Mutating an antibody Fv against a peptidase propeptide domain-containing protein

Target, from Pseudomonadota: MIDNDTALEIARKRAEENGWPFGEPVWIEYRPGWLGRSGRFEIETSAGMLGSKSLFEIDAATGQILSAAYIPR

Starting Fv: VH: EVQLVESGGGLVQPGGSLRLSCAASGFTSSVFELHWVRQSPGKGLEWVARIITVLSRTRYADSVKGRFTISADTSKNTAYLQMNSLRAEDTAIYYCSRTDLYGREPQEYWGQGTLVTVSS VL: DIQMTQSPILLSASVGDRVTITCRASQDIRNFLAWYQQRTNGSPRLLIYSADKLESGVPSRFSGSRSGTDFTLTISSLQPEDEADYYCQQTYGFPTTFGAGTKVEIK

Predicted complex (target, then binder):
């Protein structure tokens, strides 16, 4: 399983590739899996702030980006 | 005119359930961040839950996790808070607060609140 | 959780007075601090966001400032309609948390 810092770096790199800002504060939450499924990380940039956000879900076992979205300003 | 109106509060026994609604009008976007915040004399203002309609991203306060579920129906411009296994300490006025995530200057709106009383 | 300590709990002042209310965060929260007003029987109203930015439609007598983890809301000339409870909120850490509030009374 990857750790929080690895998941954050995967998300940051994807944001950079897409030209999305990776604004503070950044919230990360691990959602555990069950029934043999791996968990996932949920990442939110500019958390709790007015304005634009980047959102990511990352598979905790593989580091695969399961979803990504950018909410402009 | 922009409005948020909460409804669904009332008196309920411990262990019971209620569903709160936050009906929105006057908004032009289906992309928003909506919070439920409660207020009680003993604990003041306490954040409860939040949804971002993109990816339906939800978060909950530890005190309600597993018991409360936040959701949104963007076609009805309405958000909900399903409250199960209610406890006396859940007694409060519940507000919804919404920030539209598109616009030149984001603005934050609040409803008038709905009272939830959990008592034997 | 990040605790927000507000002071004073109660403030009594006259119309025209300069009023200051303070919040201290239990850790660094950068500028991720908001101030709210709540009048009797009303809901919270955002006054200040990002520590020092005035929300649209809020009178210019309200201002905010930051020094480290200490944040201040200032009302430069208190008006009768400013009688209310005031709250700070940090939005830096999860979960977002509020101060306990300051009641402002007109003498």
């Amino acid at each position: 399983m990857i750790d929080n810092d690895t998941a954050l770096e995967i998300a940051r790199k994807r944001a950079e590739e897409n030209g999305w800002p990776f604004g503070e504060p950044v919230w990360i939450e691990y959602r555990p899996g069950w029934l043999g499924r791996s968990g996932r990380f949920e990442i939110e940039t500019s958390a709790g702030m007015l304005g634009s956000k980047s959102l990511f879900e990352i598979d905790a076992a593989t580091g695969q980006i399961l979803s990504a979205a950018y909410i402009p300003r | 005119e922009v409005q948020l109106v909460e409804s669904g509060g009332g008196l309920v026994q411990p262990g019971g359930s209620l569903r709160l609604s936050c009906a929105a009008s006057g908004f032009t976007s289906s992309v928003f961040e909506l919070h439920w915040v409660r207020q009680s004399p003993g604990k003041g203002l306490e954040w409860v839950a939040r949804i971002i309609t993109v990816l339906s991203r939800t978060r909950y306060a530890d005190s309600v996790k597993g018991r409360f579920t936040i959701s949104a129906d963007t076609s009805k411009n309405t958000a909900y808070l399903q409250m199960n296994s209610l406890r006396a300490e859940d007694t409060a006025i519940y507000y919804c607060s919404r920030t539209d995530l598109y616009g030149r200057e984001p603005q934050e709106y609040w409803g008038q609140g709905t009272l939830v009383t959990v008592s034997s | 959780d990040i605790q927000m300590t507000q002071s004073p709990i109660l403030l009594s002042a006259s119309v025209g007075d300069r009023v200051t209310i303070t919040c201290r965060a239990s850790q660094d929260i950068r500028n991720f601090l908001a101030w709210y007003q709540q009048r009797t029987n009303g809901s919270p109203r955002l006054l200040i966001y990002s520590a020092d930015k005035l929300e649209s439609g809020v009178p210019s007598r309200f201002s905010g400032s930051r020094s480290g983890t200490d944040f201040t809301l200032t009302i430069s000339s208190l008006q009768p309609e400013d009688e209310a409870d005031y709250y700070c909120q940090q939005t830096y850490g999860f979960p977002t948390t509020f101060g306990a509030g300051t009641k402002v009374e007109i003498k």

HC and LC denote the antibody's heavy and light chains, each numbered sequentially. Every structure and outcome here reflects how a computational model sees the interface, and none comes from an experiment.

The site lies mostly on the target's strands. The second HC loop covers a hydrophobic patch of target Leu55, Ala69 and Ile71, while HC side chains form salt bridges with target Glu29, Glu44 and Lys53. The third HC loop reaches target Leu50, Ile71 and Pro72, and the LC meets target Glu24, Pro25 and Trp27. Each step mutates the best design so far, initially the starting Fv.

1. The first step puts tryptophan in place of HC Ile52, tyrosine in place of HC Arg104 and valine in place of LC Thr91. Ile52 packs against target Lys53 and Leu55, while the other two only graze the target. Predicted affinity falls sharply, and the model cannot place the Fv reliably. Tryptophan may be too bulky here, though its effect is not isolated.

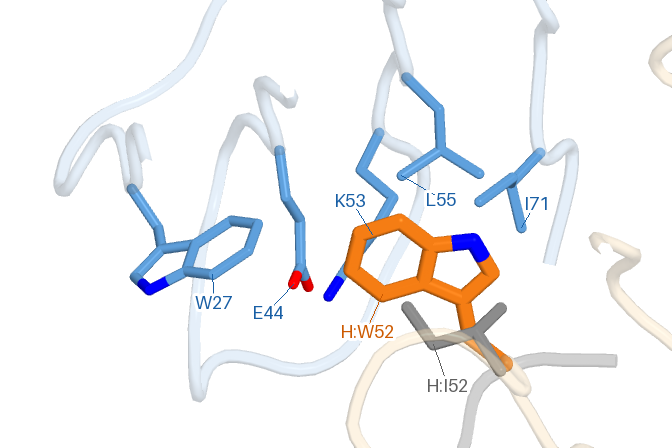
Tryptophan in place of HC Ile52 near target Lys53 and Leu55, with the old side chain gray, the new one orange and target residues blue. These views use one predicted model apiece and draw its polar contacts as dashes; a bond that most other predictions lack is treated as absent in the text.

2. Valine goes in place of HC Arg57, which lies against target Glu42 and hydrogen-bonds to the backbone of target Ile43 and Phe56. This mutation is predicted to weaken binding greatly, and no dependable pose emerges. A short, branched side chain probably cannot span the strand surface that arginine covers.

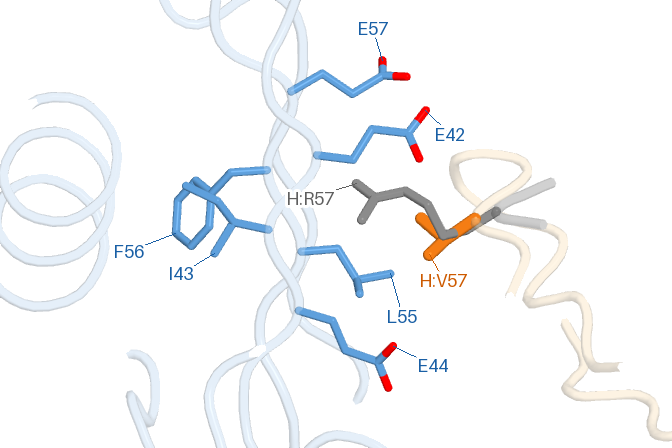
Valine in place of HC Arg57, near target Glu42, Ile43 and Phe56.

3. This step tries leucine in place of HC Thr99, alanine in place of HC Gly103 and phenylalanine in place of LC Arg30. The old residues respectively pack against target Leu50, brush Arg73 and pair with Glu24. The variant ranks about the same and is not kept. The Glu24 salt bridge disappears and HC Leu99 only skims target Leu50, but LC Leu46 now packs there. HC Arg59 switches from target Glu29 to Glu44, and the HC Pro106 backbone hydrogen-bonds to target Arg73. Gains and losses may cancel.

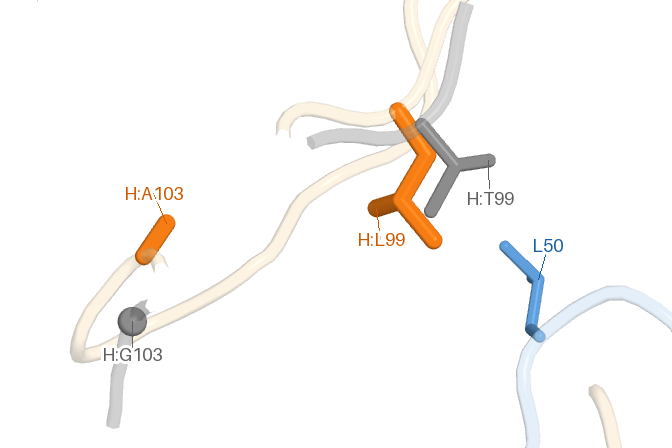
Leucine in place of HC Thr99 and alanine in place of HC Gly103, with target Leu50 and the old binder laid onto the new pose.

4. Valine goes in place of HC Ile52, phenylalanine in place of LC Tyr92 and leucine in place of LC Phe94. Ile52 contacts target Lys53 and Leu55, Tyr92 contacts target Pro25 and Trp27, and Phe94 also rests on that tryptophan. The variant ranks far lower, with no reliable placement. Trimming three packing side chains together may remove too much surface.

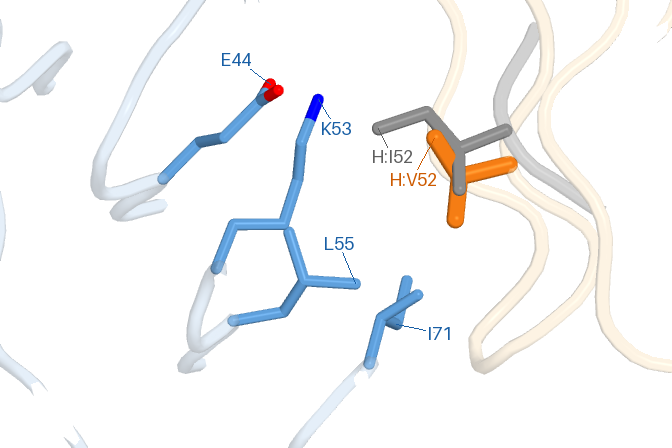
Valine in place of HC Ile52, near target Lys53 and Leu55.

5. Isoleucine is tried in place of HC Pro106, which lightly touches target Leu50. Predicted affinity falls. Isoleucine packs against Leu50 and HC Val31 reaches target Ile71, but HC Leu101 loses Ile71 and HC Leu55 loses target Leu55. Proline's rigidity may help to position the loop.

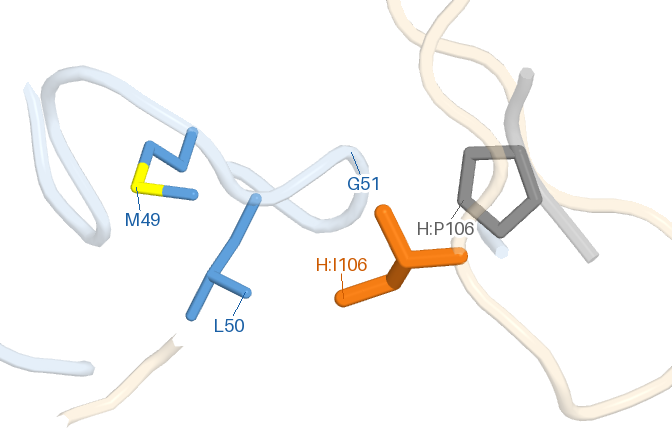
Isoleucine in place of HC Pro106, near target Met49 and Leu50.

6. The mutations are isoleucine in place of HC Val31, serine in place of HC Leu55 and tyrosine in place of HC Arg104. Val31 has no lasting contact, Leu55 covers target Leu55, Ser67 and Ala69, and Arg104 brushes target Arg73. The set is expected to reduce affinity greatly, and the pose is unresolved. Small, polar serine may cover the hydrophobic patch poorly, although the other mutations could contribute.

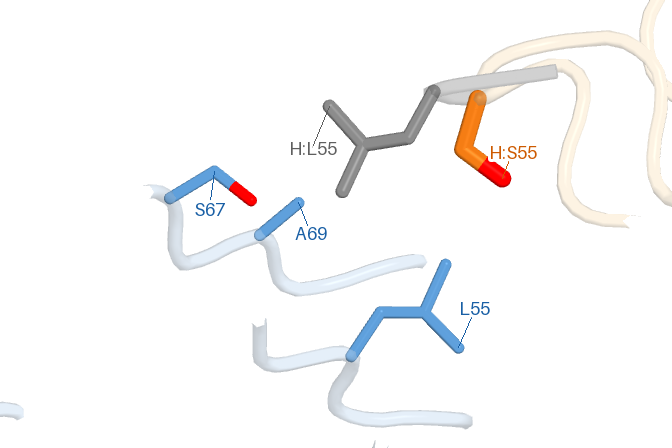
Serine in place of HC Leu55, near target Leu55, Ser67 and Ala69.

7. Tyrosine goes in place of HC Arg50, the salt-bridge partner of target Glu44. The result is far inferior by the score, and the model settles on no clear complex. Neutral tyrosine cannot balance the glutamate's charge, which suggests that this pairing matters.

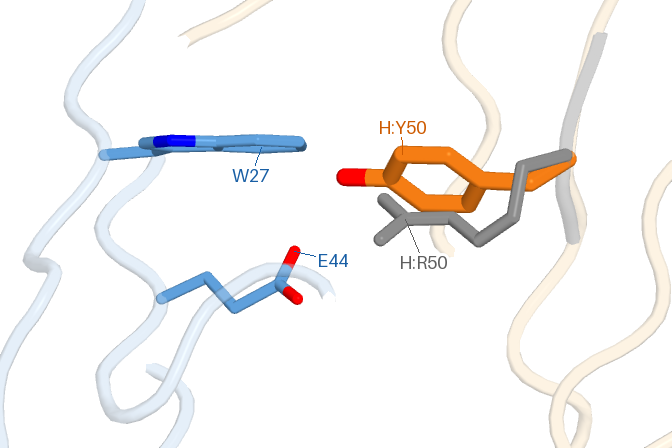
Tyrosine in place of HC Arg50, laid onto the earlier pose beside target Trp27 and Glu44.

8. This step combines histidine in place of HC Arg50, tyrosine in place of HC Arg57 and methionine in place of LC Phe94. Arg50 pairs with target Glu44, Arg57 contacts target Glu42, Ile43 and Phe56, and Phe94 meets target Trp27. Predicted affinity drops steeply, leaving no trustworthy pose. Histidine is shorter than arginine and mostly neutral, so losing the salt bridge could be explanation enough.

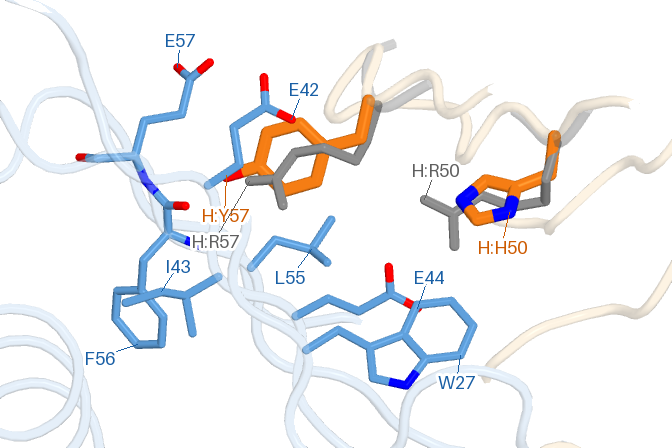
Tyrosine in place of HC Arg57 and histidine in place of HC Arg50, laid onto the earlier pose near target Glu42 and Glu44.

9. Glutamine is tried in place of HC Thr58, whose backbone hydrogen-bonds to target Arg31. The variant ranks lower. Glutamine makes only glancing contact with Arg31, so threonine's branched side chain may help hold the backbone in position for that bond.

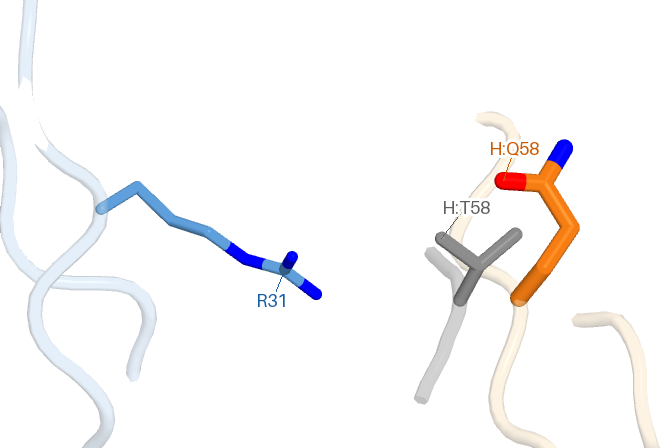
Glutamine in place of HC Thr58, near target Arg31.

10. Threonine goes in place of HC Val54, and alanine in place of both LC Ser50 and LC Gly93. Val54 sits against target Leu55 and Ile71, Ser50 has no consistent contact, and Gly93 grazes target Trp27. Binding is predicted to weaken greatly, and the placement is uncertain. A hydroxyl on the hydrophobic patch or the loss of glycine's flexibility could be responsible.

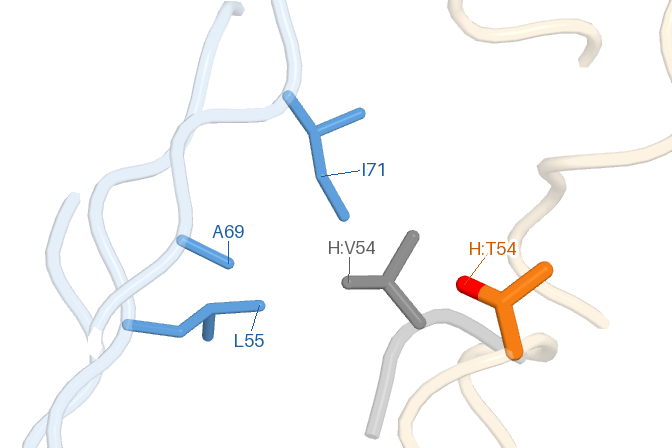
Threonine in place of HC Val54, near target Leu55, Ala69 and Ile71.

11. Next come tyrosine in place of HC Ile52, tryptophan in place of HC Val54 and isoleucine in place of LC Tyr92. The HC pair covers target Lys53, Leu55 and Ile71, while Tyr92 meets target Pro25 and Trp27. The design ranks far lower and yields no dependable complex. Two large rings may crowd the loop, though the LC mutation could also be costly.

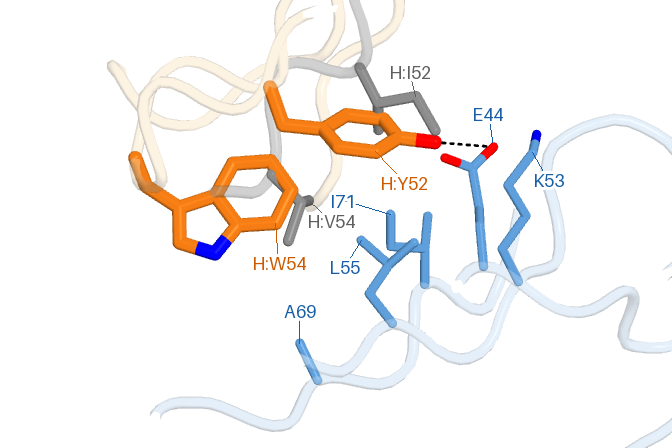
Tyrosine in place of HC Ile52 and tryptophan in place of HC Val54, near target Lys53, Leu55 and Ile71.

12. Tyrosine goes in place of HC Arg50, methionine in place of LC Thr91 and tryptophan in place of LC Phe94. Arg50 pairs with target Glu44, Thr91 skims the target around Gly48, and Phe94 rests on target Trp27. Predicted affinity falls sharply, with no reliable pose. The HC mutation does this alone in step 7, so little can be inferred about the LC pair.

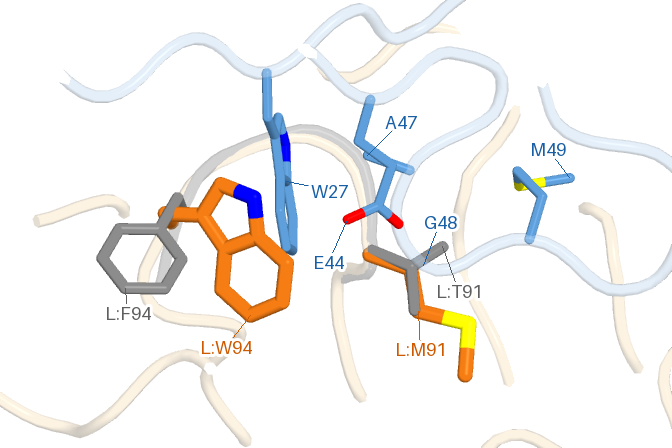
Methionine in place of LC Thr91 and tryptophan in place of LC Phe94, laid onto the earlier pose near target Trp27 and Gly48.

13. This step puts leucine in place of both HC Tyr102 and LC Tyr92, and tyrosine in place of LC Phe32. Tyr102 contacts target Pro72, Tyr92 target Pro25 and Trp27, and Phe32 target Glu24 and Pro25. The variant is inferior by the score, and its contacts cannot be assigned. Aromatic rings often stack well on proline, which the leucines may fail to reproduce.

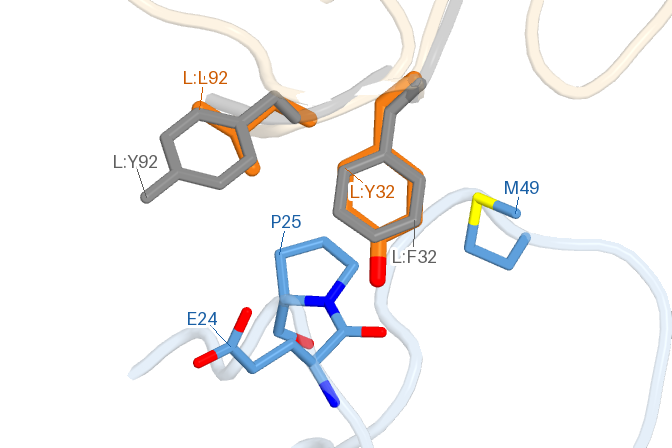
Tyrosine in place of LC Phe32 and leucine in place of LC Tyr92, laid onto the earlier pose near target Glu24 and Pro25.

14. Tryptophan is tried in place of LC Thr91, which lightly touches target Pro25, Trp27 and Ala47 through Met49. Predicted affinity is essentially unchanged, and the starting Fv remains the best design so far. The ring packs against target Gly48, so there appears to be room here but little gain from filling it.

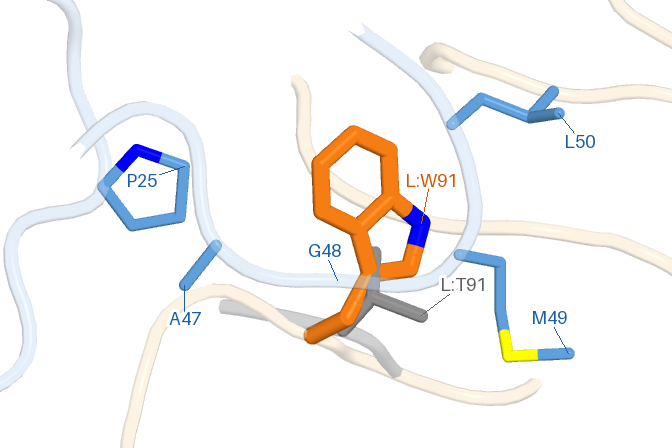
Tryptophan in place of LC Thr91, near target Ala47, Gly48 and Met49.

15. Phenylalanine goes in place of both HC Leu55 and HC Arg57, and asparagine in place of HC Ser56. Leu55 covers target Leu55, Ser67 and Ala69, Arg57 contacts target Glu42, Ile43 and Phe56, and Ser56 has no lasting partner. The set is predicted to strengthen binding and becomes the best design so far. HC Phe55 adds target Ala68, HC Phe57 lies across target Glu42, Leu55 and Glu57, and HC Asn56 stays free. HC Glu33 gains a salt bridge to target Arg73 and HC Thr58 a hydrogen bond to target Arg31, while some packing on target Glu24, Leu50 and Ile71 is lost. The flat rings plausibly cover the strands better, though no single mutation can take the credit.

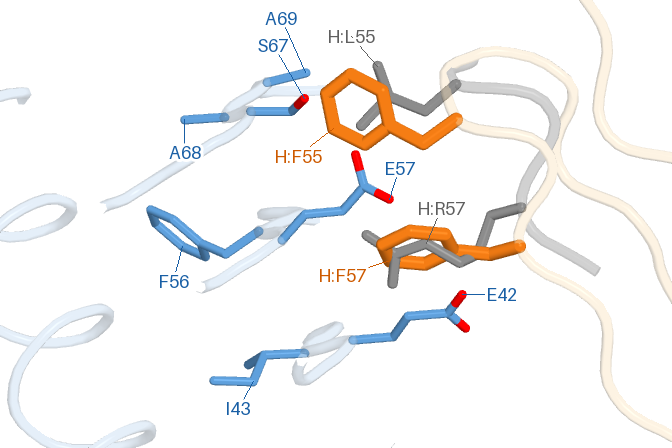
Phenylalanine in place of HC Leu55 and HC Arg57, near target Glu42, Glu57, Ser67, Ala68 and Ala69.

16. On this new background, leucine goes in place of HC Val54, which now packs only against target Leu55. Predicted affinity rises, and the mutation is carried forward. Leucine reaches both target Leu55 and Ile71. HC Thr99 regains target Leu50 and the LC Tyr92 backbone bonds to target Trp27, while the Arg73 salt bridge and LC Thr91's packing on target Gly48 are lost. The longer aliphatic side chain probably closes the gap to Ile71.

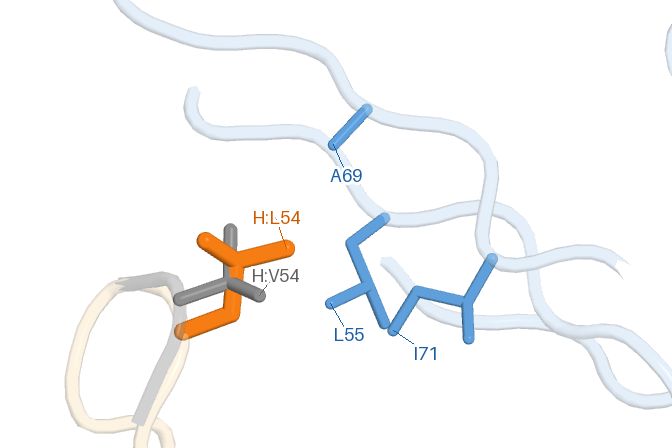
Leucine in place of HC Val54, near target Leu55, Ala69 and Ile71.

17. Isoleucine is tried in place of HC Tyr102, which rests on target Ile71 and Pro72. The variant ranks far lower than the best design so far. Isoleucine only grazes target Ile71 and Arg73, and LC contacts with target Glu24, Gly48 and Met49 disappear. The ring may steady the seating of the whole Fv.

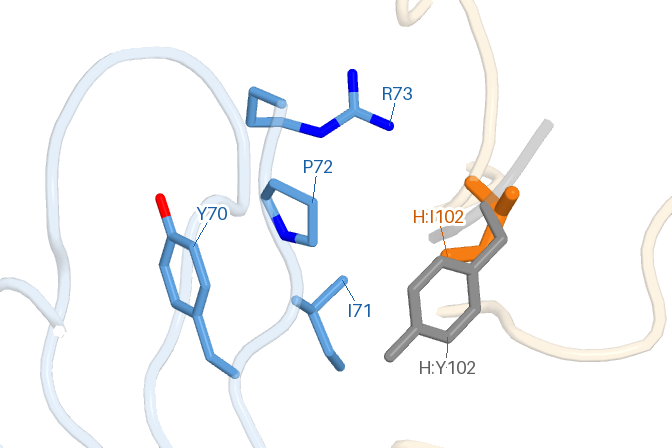
Isoleucine in place of HC Tyr102, near target Ile71, Pro72 and Arg73.

18. Leucine goes in place of HC Phe55, methionine in place of HC Phe57 and glycine in place of HC Tyr102. The phenylalanines cover target Glu42, Leu55 through Glu57 and Ser67 through Ala69, and the tyrosine covers target Ile71 and Pro72. The combination is expected to reduce affinity greatly. HC Leu55 keeps only target Leu55, HC Met57 keeps target Glu42 and Leu55, and HC Gly102 merely brushes target Arg73. The same LC contacts vanish as in step 17, so removing the tyrosine may account for much of the loss.

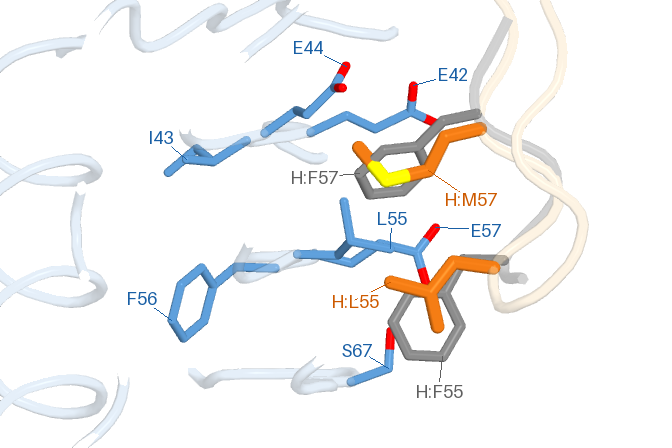
Methionine in place of HC Phe57 and leucine in place of HC Phe55, near target Glu42, Leu55 and Ser67.

The best design overall comes from step 16 and carries HC Leu54, Phe55, Asn56 and Phe57 with an unchanged LC. It ranks far higher than the start, and its interface is predicted with moderate confidence.

Final Fv: VH: EVQLVESGGGLVQPGGSLRLSCAASGFTSSVFELHWVRQSPGKGLEWVARIITLFNFTRYADSVKGRFTISADTSKNTAYLQMNSLRAEDTAIYYCSRTDLYGREPQEYWGQGTLVTVSS VL: DIQMTQSPILLSASVGDRVTITCRASQDIRNFLAWYQQRTNGSPRLLIYSADKLESGVPSRFSGSRSGTDFTLTISSLQPEDEADYYCQQTYGFPTTFGAGTKVEIK

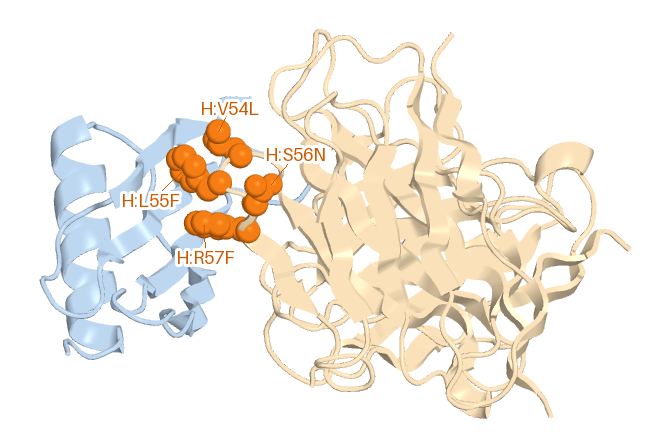
The final complex, with the target pale blue, the binder pale orange and side chains that differ from the start as orange spheres.

The predictions favor broad hydrophobic coverage of the strands around target Leu55. In the second HC loop, that means leucine at 54 to reach target Ile71, phenylalanines at 55 and 57, which are supported only as a set with Asn56, and the original isoleucine at 52. They also favor arginine at HC 50 opposite target Glu44, threonine at HC 58 beside target Arg31, tyrosine at HC 102 over target Ile71 and Pro72, and proline at HC 106. The rings of LC Phe32, Tyr92 and Phe94 around target Pro25 and Trp27 seem worth keeping, although none is mutated alone.

The clearest things to avoid are tyrosine in place of the charge at HC 50, a short side chain such as valine at HC 57, and loss of the ring at HC 102. Combined mutations also argue, less firmly, against small polar residues at HC 54 and 55 and bulky rings at HC 52 and 54.